An acidic, largely helical surface with hydrophobic side chains set among its carboxylates poses a double problem: a binder has to cover the greasy parts without leaving buried charges unpartnered. Here that surface belonged to a DUF2285 domain-containing protein from Pseudomonadota, and the binder was a 126-residue nanobody. All structures and binding effects below were computed, and none was measured.

Target sequence: MLRPRLDAPIADEPPNSDQLTDYDEVHVIHYVILLDAERDRVAWEDVAREALLIDPDREPARARRAYETHLARARWMANSGWQQMLRAGGVNDLRRHAPD

Starting nanobody: QVQLVESGGGLVQAGGSLRLSCAASGRTFSTYNMGWFRQAPGKEREIVGAINALGDSTYYADSVRGRVTISRDYAQNTVYLQMNSLKPEDTAVYYCAALRMGSSRDITSPSSYRYWGQGTQVTVSS

Predicted complex (target, then binder):
Amino acid sequence: MLRPRLDAPIADEPPNSDQLTDYDEVHVIHYVILLDAERDRVAWEDVAREALLIDPDREPARARRAYETHLARARWMANSGWQQMLRAGGVNDLRRHAPD
Amino acid sequence: QVQLVESGGGLVQAGGSLRLSCAASGRTFSTYNMGWFRQAPGKEREIVGAINALGDSTYYADSVRGRVTISRDYAQNTVYLQMNSLKPEDTAVYYCAALRMGSSRDITSPSSYRYWGQGTQVTVSS
Repeated sequence: MLRPRLDAPIADEPPNSDQLTDYDEVHVIHYVILLDAERDRVAWEDVAREALLIDPDREPARARRAYETHLARARWMANSGWQQMLRAGGVNDLRRHAPD
Repeated sequence: QVQLVESGGGLVQAGGSLRLSCAASGRTFSTYNMGWFRQAPGKEREIVGAINALGDSTYYADSVRGRVTISRDYAQNTVYLQMNSLKPEDTAVYYCAALRMGSSRDITSPSSYRYWGQGTQVTVSS
């Protein structure tokens, strides 16, 4: 299991998979921010600029695509990936106690 | 509404180290840029440093550069200020503050921040 890295490169789209990927594990904090920003009704442009590092004023289509695909992946993580991983006891601990 | 509580202040000898904590509650922590400010007696409140919501970009005032590190823990909704090589001039009340992501406000200005903690005293003896 990989640790989240805030400095890890952000792809325009997450890898397409029905399984948890290395990309997902590395970008856990980005996914948390995307879900929280949606809940707080932060504008998608601000999320793309500040969490995904794509300037929506310069590259609006690329920024929108990255926002939509990463948010969709974050929702999948919240409903399936995170809960499955937390029950298995293996992921970086945004929500778990650390038994290490 | 975001509620902020600082802790970890105290008395320390010059050259020592101290870690301050700022616990956030209420709304989600992850959508806020966080700042640390300080105010010595008779002085204006001044920026010490700041960390963006993502946590990958930090700012430090020149007076503390190289001696402090800001970090955040999303699981605990907490921001830390690690201070090393402390000097008597670092004696002040230290405050954390929160500024929502997407703001165009100056992250170094106290007037940009909406939410403030009550502060924790740091005293550095010579």

Numbering runs sequentially along each chain, not by an antibody scheme. In the starting model, the nanobody's CDR1 loop hydrogen-bonded to target Asp36 through Ser30 and to target Asp40 through Thr31. Leu54 of CDR2 lay against target Leu6, His30 and Ile33, and framework Tyr74 against target Ile29. In CDR3, Met101 covered target Val42 and Glu50, while the Gly102 backbone hydrogen-bonded to that same glutamate.

Predicted affinity following p.Thr31Ala turned out lower than at the start. Thr31 had rested on target Asp36 and Ala37 besides bonding to Asp40. Alanine only grazed target Val28 and Val32 in a different binding pose, suggesting that threonine helped position CDR1.

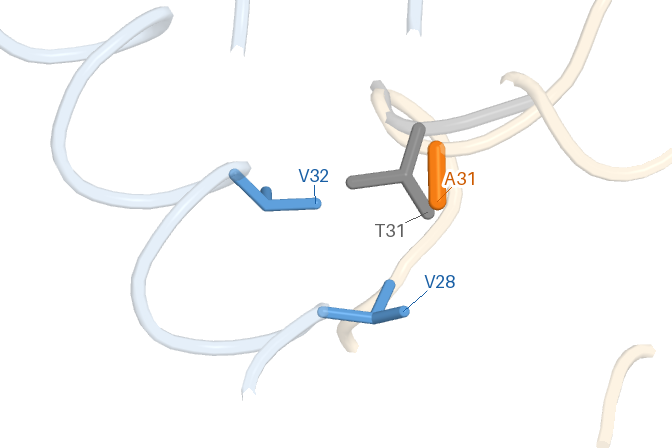
The p.Thr31Ala site in the new pose, with the old side chain overlaid in gray, the new one in orange, and target Val28 and Val32 in blue. The close-ups each come from a single predicted structure, whose polar contacts are dashed; only those that persist from model to model count as bonds in the text.

The p.Arg27Glu/p.Thr31Arg/p.Gly102Asn mutant was predicted to bind far less avidly than the starting design. Originally, Arg27 had brushed target Asp40, and Thr31 and Gly102 had supplied hydrogen bonds. The mutant could not be placed reliably, and no single mutation could be blamed.

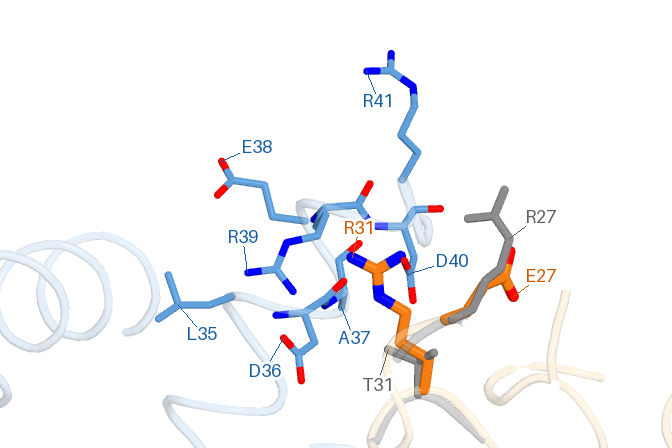
Overlay of p.Arg27Glu/p.Thr31Arg beside target residues Leu35 to Arg41.

Given p.Arg100Thr, the nanobody was expected to fall far short of the starting design in binding. Arg100 in CDR3 had only skimmed target Val42, yet threonine left no dependable pose. So light a contact did not explain the loss.

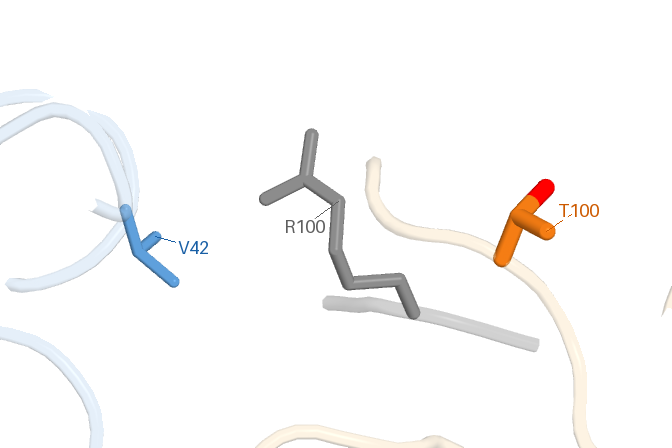
Overlay of p.Arg100Thr near target Val42.

Carrying p.Ser30Glu, the binder was severely impaired in modelled binding. Serine had hydrogen-bonded to target Asp36, whereas the mutant had no clear placement. A longer, negative side chain probably repelled that aspartate.

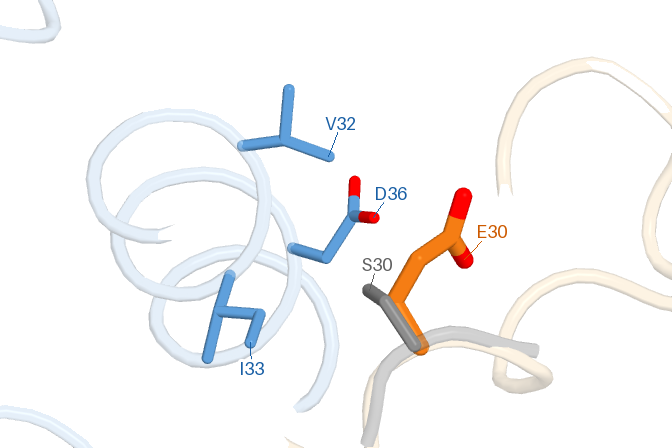
Overlay of p.Ser30Glu with target Val32, Ile33 and Asp36.

Computed affinity following p.Met101Arg decreased sharply. Methionine had lain across target Val42 and Glu50, and arginine yielded no trustworthy complex. Despite the nearby acids, this spot seemed to need a particular nonpolar shape more than a positive charge.

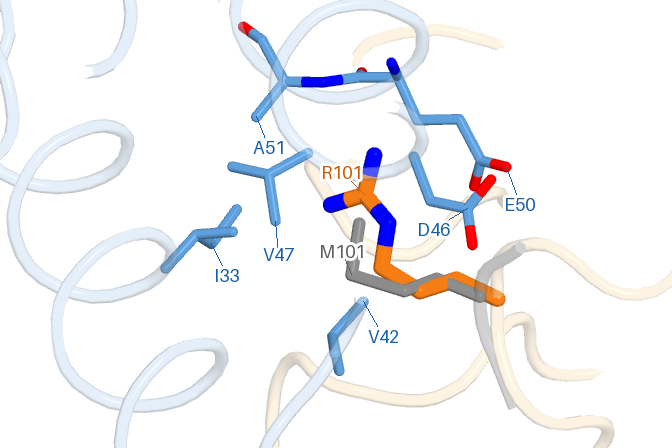
Overlay of p.Met101Arg among target Val42, Asp46, Val47 and Glu50.

Predicted affinity after p.Gly55Thr turned out much lower. Gly55 in CDR2 had scarcely reached target Leu6, and with threonine the pose became uncertain. The loop may have needed glycine's small size or backbone freedom.

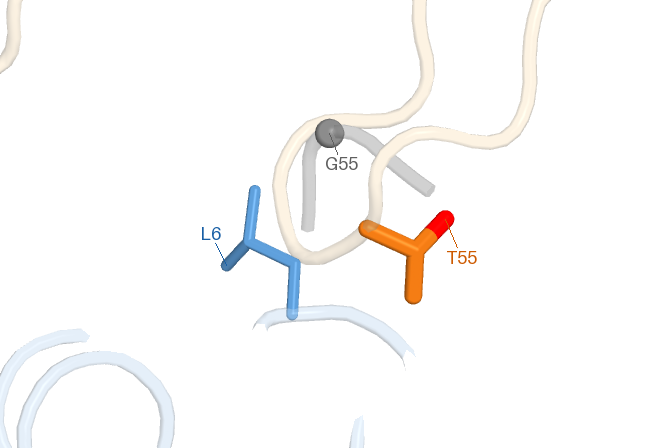
The p.Gly55Thr site beside target Leu6.

The p.Met101Leu mutant was likely to bind far less avidly than the starting design, still the best so far. Methionine's packing on target Val42 and Glu50 gave way to an unresolved placement. Hydrophobicity alone was apparently insufficient here.

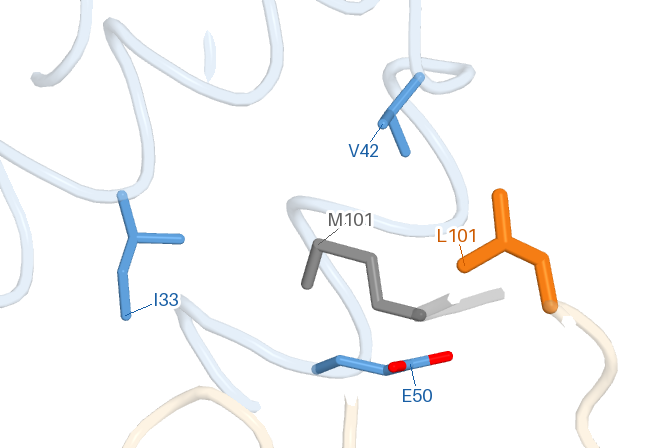
Overlay of p.Met101Leu with target Ile33, Val42 and Glu50.

Given p.Thr28Ser, the mutant was expected to surpass the starting design in binding, and it became the best design so far. Threonine in CDR1 had only brushed target Asp40, but serine hydrogen-bonded to both Arg39 and Asp40 of the target. Removing the methyl group plausibly let the hydroxyl turn toward them.

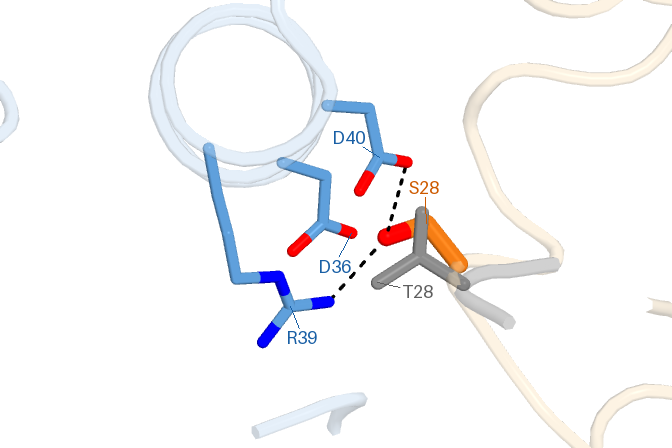
The p.Thr28Ser site with target Asp36, Arg39 and Asp40.

Carrying p.Leu54Met, the binder was impaired in predicted binding relative to the Ser28 design. Leucine had contacted target His30, Ile33, Ala51 and Leu53; methionine kept the others but exchanged Leu53 for Ile29. The branched side chain perhaps fitted this patch better than the flexible one, and leucine stayed.

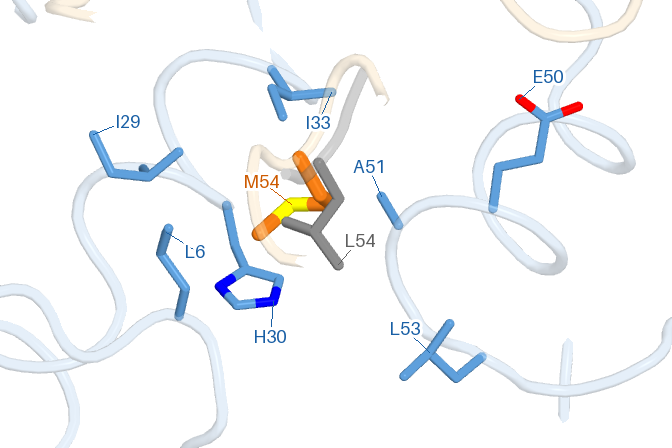
The p.Leu54Met site among target Ile29, His30, Ile33, Ala51 and Leu53.

Modelled affinity following p.Ser28Thr/p.Arg100Phe/p.Met101Phe decreased greatly. In the best design so far, Ser28 had made its hydrogen bonds, Arg100 had bonded to the target Asp40 backbone and leaned on Val42, and Met101 had covered target Ile33, Val42 and Glu50. No reliable pose remained. Lost polar bonds and aromatic bulk were both possible causes, but could not be separated.

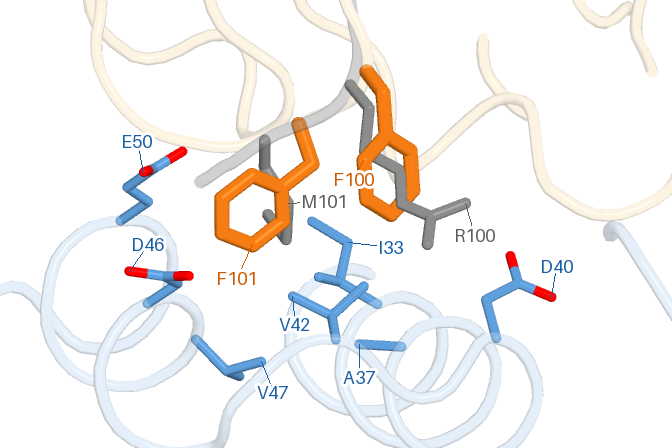
Overlay of p.Arg100Phe/p.Met101Phe near target Ile33, Asp40, Val42 and Glu50.

Predicted affinity following p.Ser57Arg turned out higher, and the mutation was carried forward with Ser28. Neither residue at this CDR2 position held a persistent target contact, and Ser28 lost its bond to target Arg39, so the contacts did not explain the gain. Longer-range attraction to the acidic surface was one possibility.

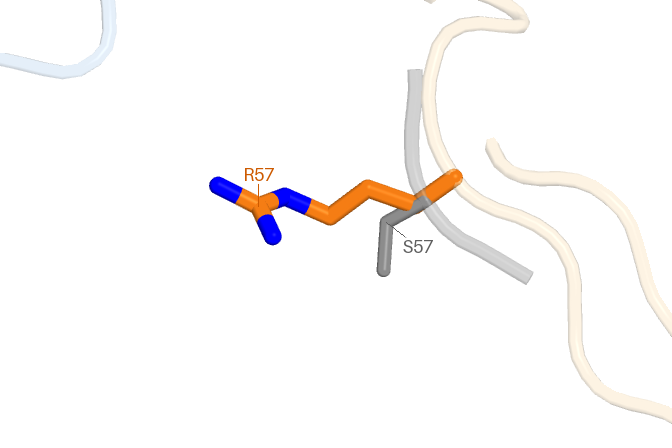
The p.Ser57Arg site, with no target residue near enough to draw.

The p.Leu54Ser mutant was predicted to bind far less avidly than the Ser28/Arg57 design. Leucine had nestled against target His30, Ile33 and Ala51, while serine gave no convincing complex. A small polar side chain presumably could not fill that patch.

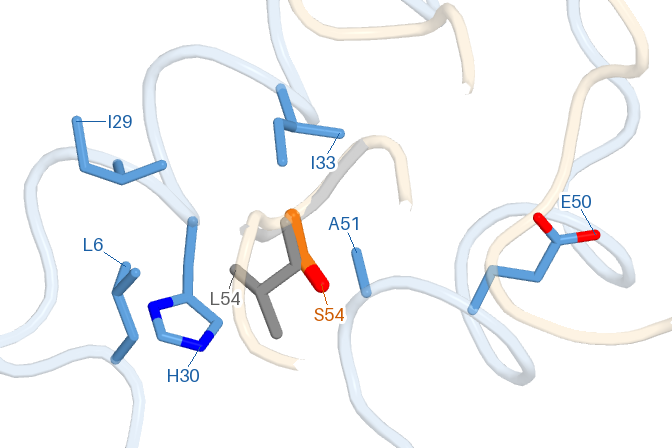
Overlay of p.Leu54Ser with target Leu6, His30, Ile33 and Ala51.

Given p.Met101Ile, the mutant was expected to roughly equal the best design so far in binding, and methionine was retained. Both residues packed against target Val42, Val47 and Glu50. The contrast with leucine hinted that the position of the branch mattered, although leucine had been tried in an earlier background.

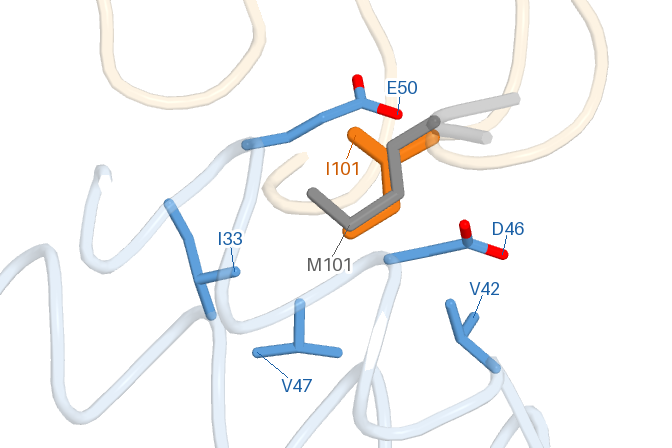
The p.Met101Ile site against target Val42, Val47 and Glu50.

Carrying p.Ala53Met, the binder was weaker in computed binding. Alanine in CDR2 had hardly met target Ile33. Methionine packed against target Ile33, Glu50 and Ala51, but binder Arg100 lost its packing on target Val42. The added bulk may have shifted the neighbouring loop.

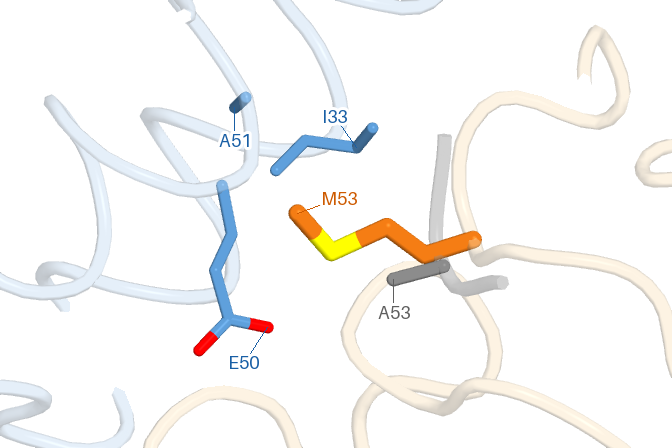
The p.Ala53Met site with target Ile33, Glu50 and Ala51.

Predicted affinity following p.Gly55Ser decreased steeply. Glycine had grazed target Leu6, and serine grazed Glu50 as well. Elsewhere, binder Thr31 gained a hydrogen bond to target Asp40, Arg57 a salt bridge to target Glu50, and Tyr74 packing on target Leu6. However, binder Ser28 lost its bond to Asp40, and Ser30 and Leu54 lost their packing on target Ile33 and His30, respectively. As with threonine, adding a side chain here seemed to disturb how the nanobody sat.

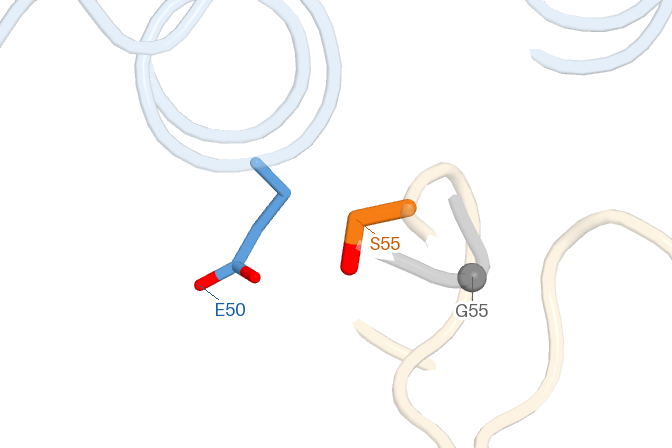
The p.Gly55Ser site near target Glu50, with the old binder overlaid on the new pose.

The p.Arg100Gln/p.Met101Ile/p.Pro110Glu mutant was predicted to bind more avidly than the Ser28/Arg57 design, and all three mutations were kept. Gln100 preserved arginine's packing on target Val42 and added a hydrogen bond to target Asp40, while Ile101 kept methionine's partners. Neither residue at binder position 110 engaged the target steadily, and the Gly102 backbone bond to target Glu50 disappeared. The glutamine amide was a plausible contributor, since isoleucine alone had been neutral, but no mutant isolated it.

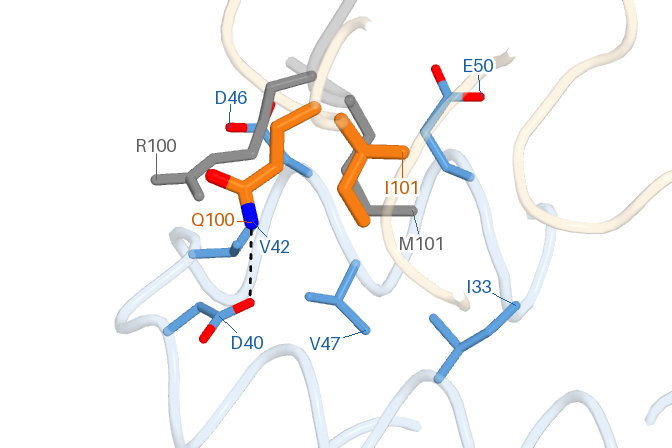
The p.Arg100Gln/p.Met101Ile sites with target Asp40, Val42, Val47 and Glu50.

The best design overall carried p.Thr28Ser/p.Ser57Arg/p.Arg100Gln/p.Met101Ile/p.Pro110Glu. It was predicted to bind far better than the start, with a confidently modelled interface.

Final nanobody: QVQLVESGGGLVQAGGSLRLSCAASGRSFSTYNMGWFRQAPGKEREIVGAINALGDRTYYADSVRGRVTISRDYAQNTVYLQMNSLKPEDTAVYYCAALQIGSSRDITSESSYRYWGQGTQVTVSS

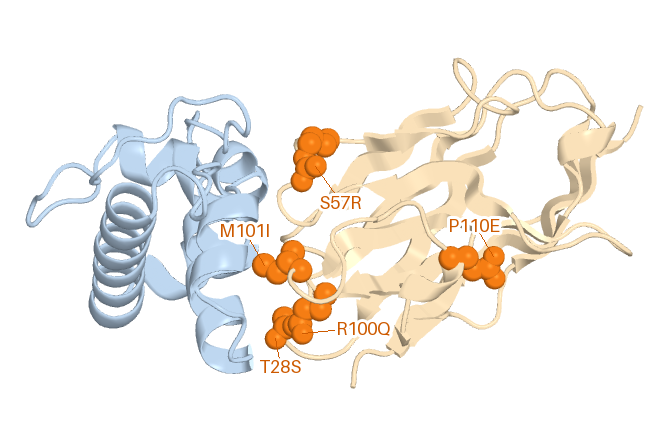
The whole final complex, with the target in pale blue, the binder in pale orange and the side chains that differ from the start as orange spheres.

For this target, the predictions favored neutral hydrogen-bond donors facing the aspartates: binder Ser28 and Gln100 at target Asp40, and Ser30 at target Asp36, with Thr31 packed alongside. They also favored closely fitted hydrophobic side chains: binder Leu54 on target Leu6, His30, Ile33 and Leu53, and isoleucine or methionine at 101 on target Val42, Val47 and Glu50. Binder Tyr74, never varied, covered target Ile29. Arginine was favored at 57, where it formed a salt bridge with target Glu50 in the final model. Binder Arg27 and Arg105 packed against the like-charged target Arg39 and Arg49, respectively, with no separate test of their worth.

The predictions argued against an acid at binder position 30, alanine at 31, methionine at 53, methionine or serine at 54, replacing Gly55, threonine at 100, and arginine or leucine at 101. Additional contacts were no guarantee of better predicted binding when they displaced existing ones.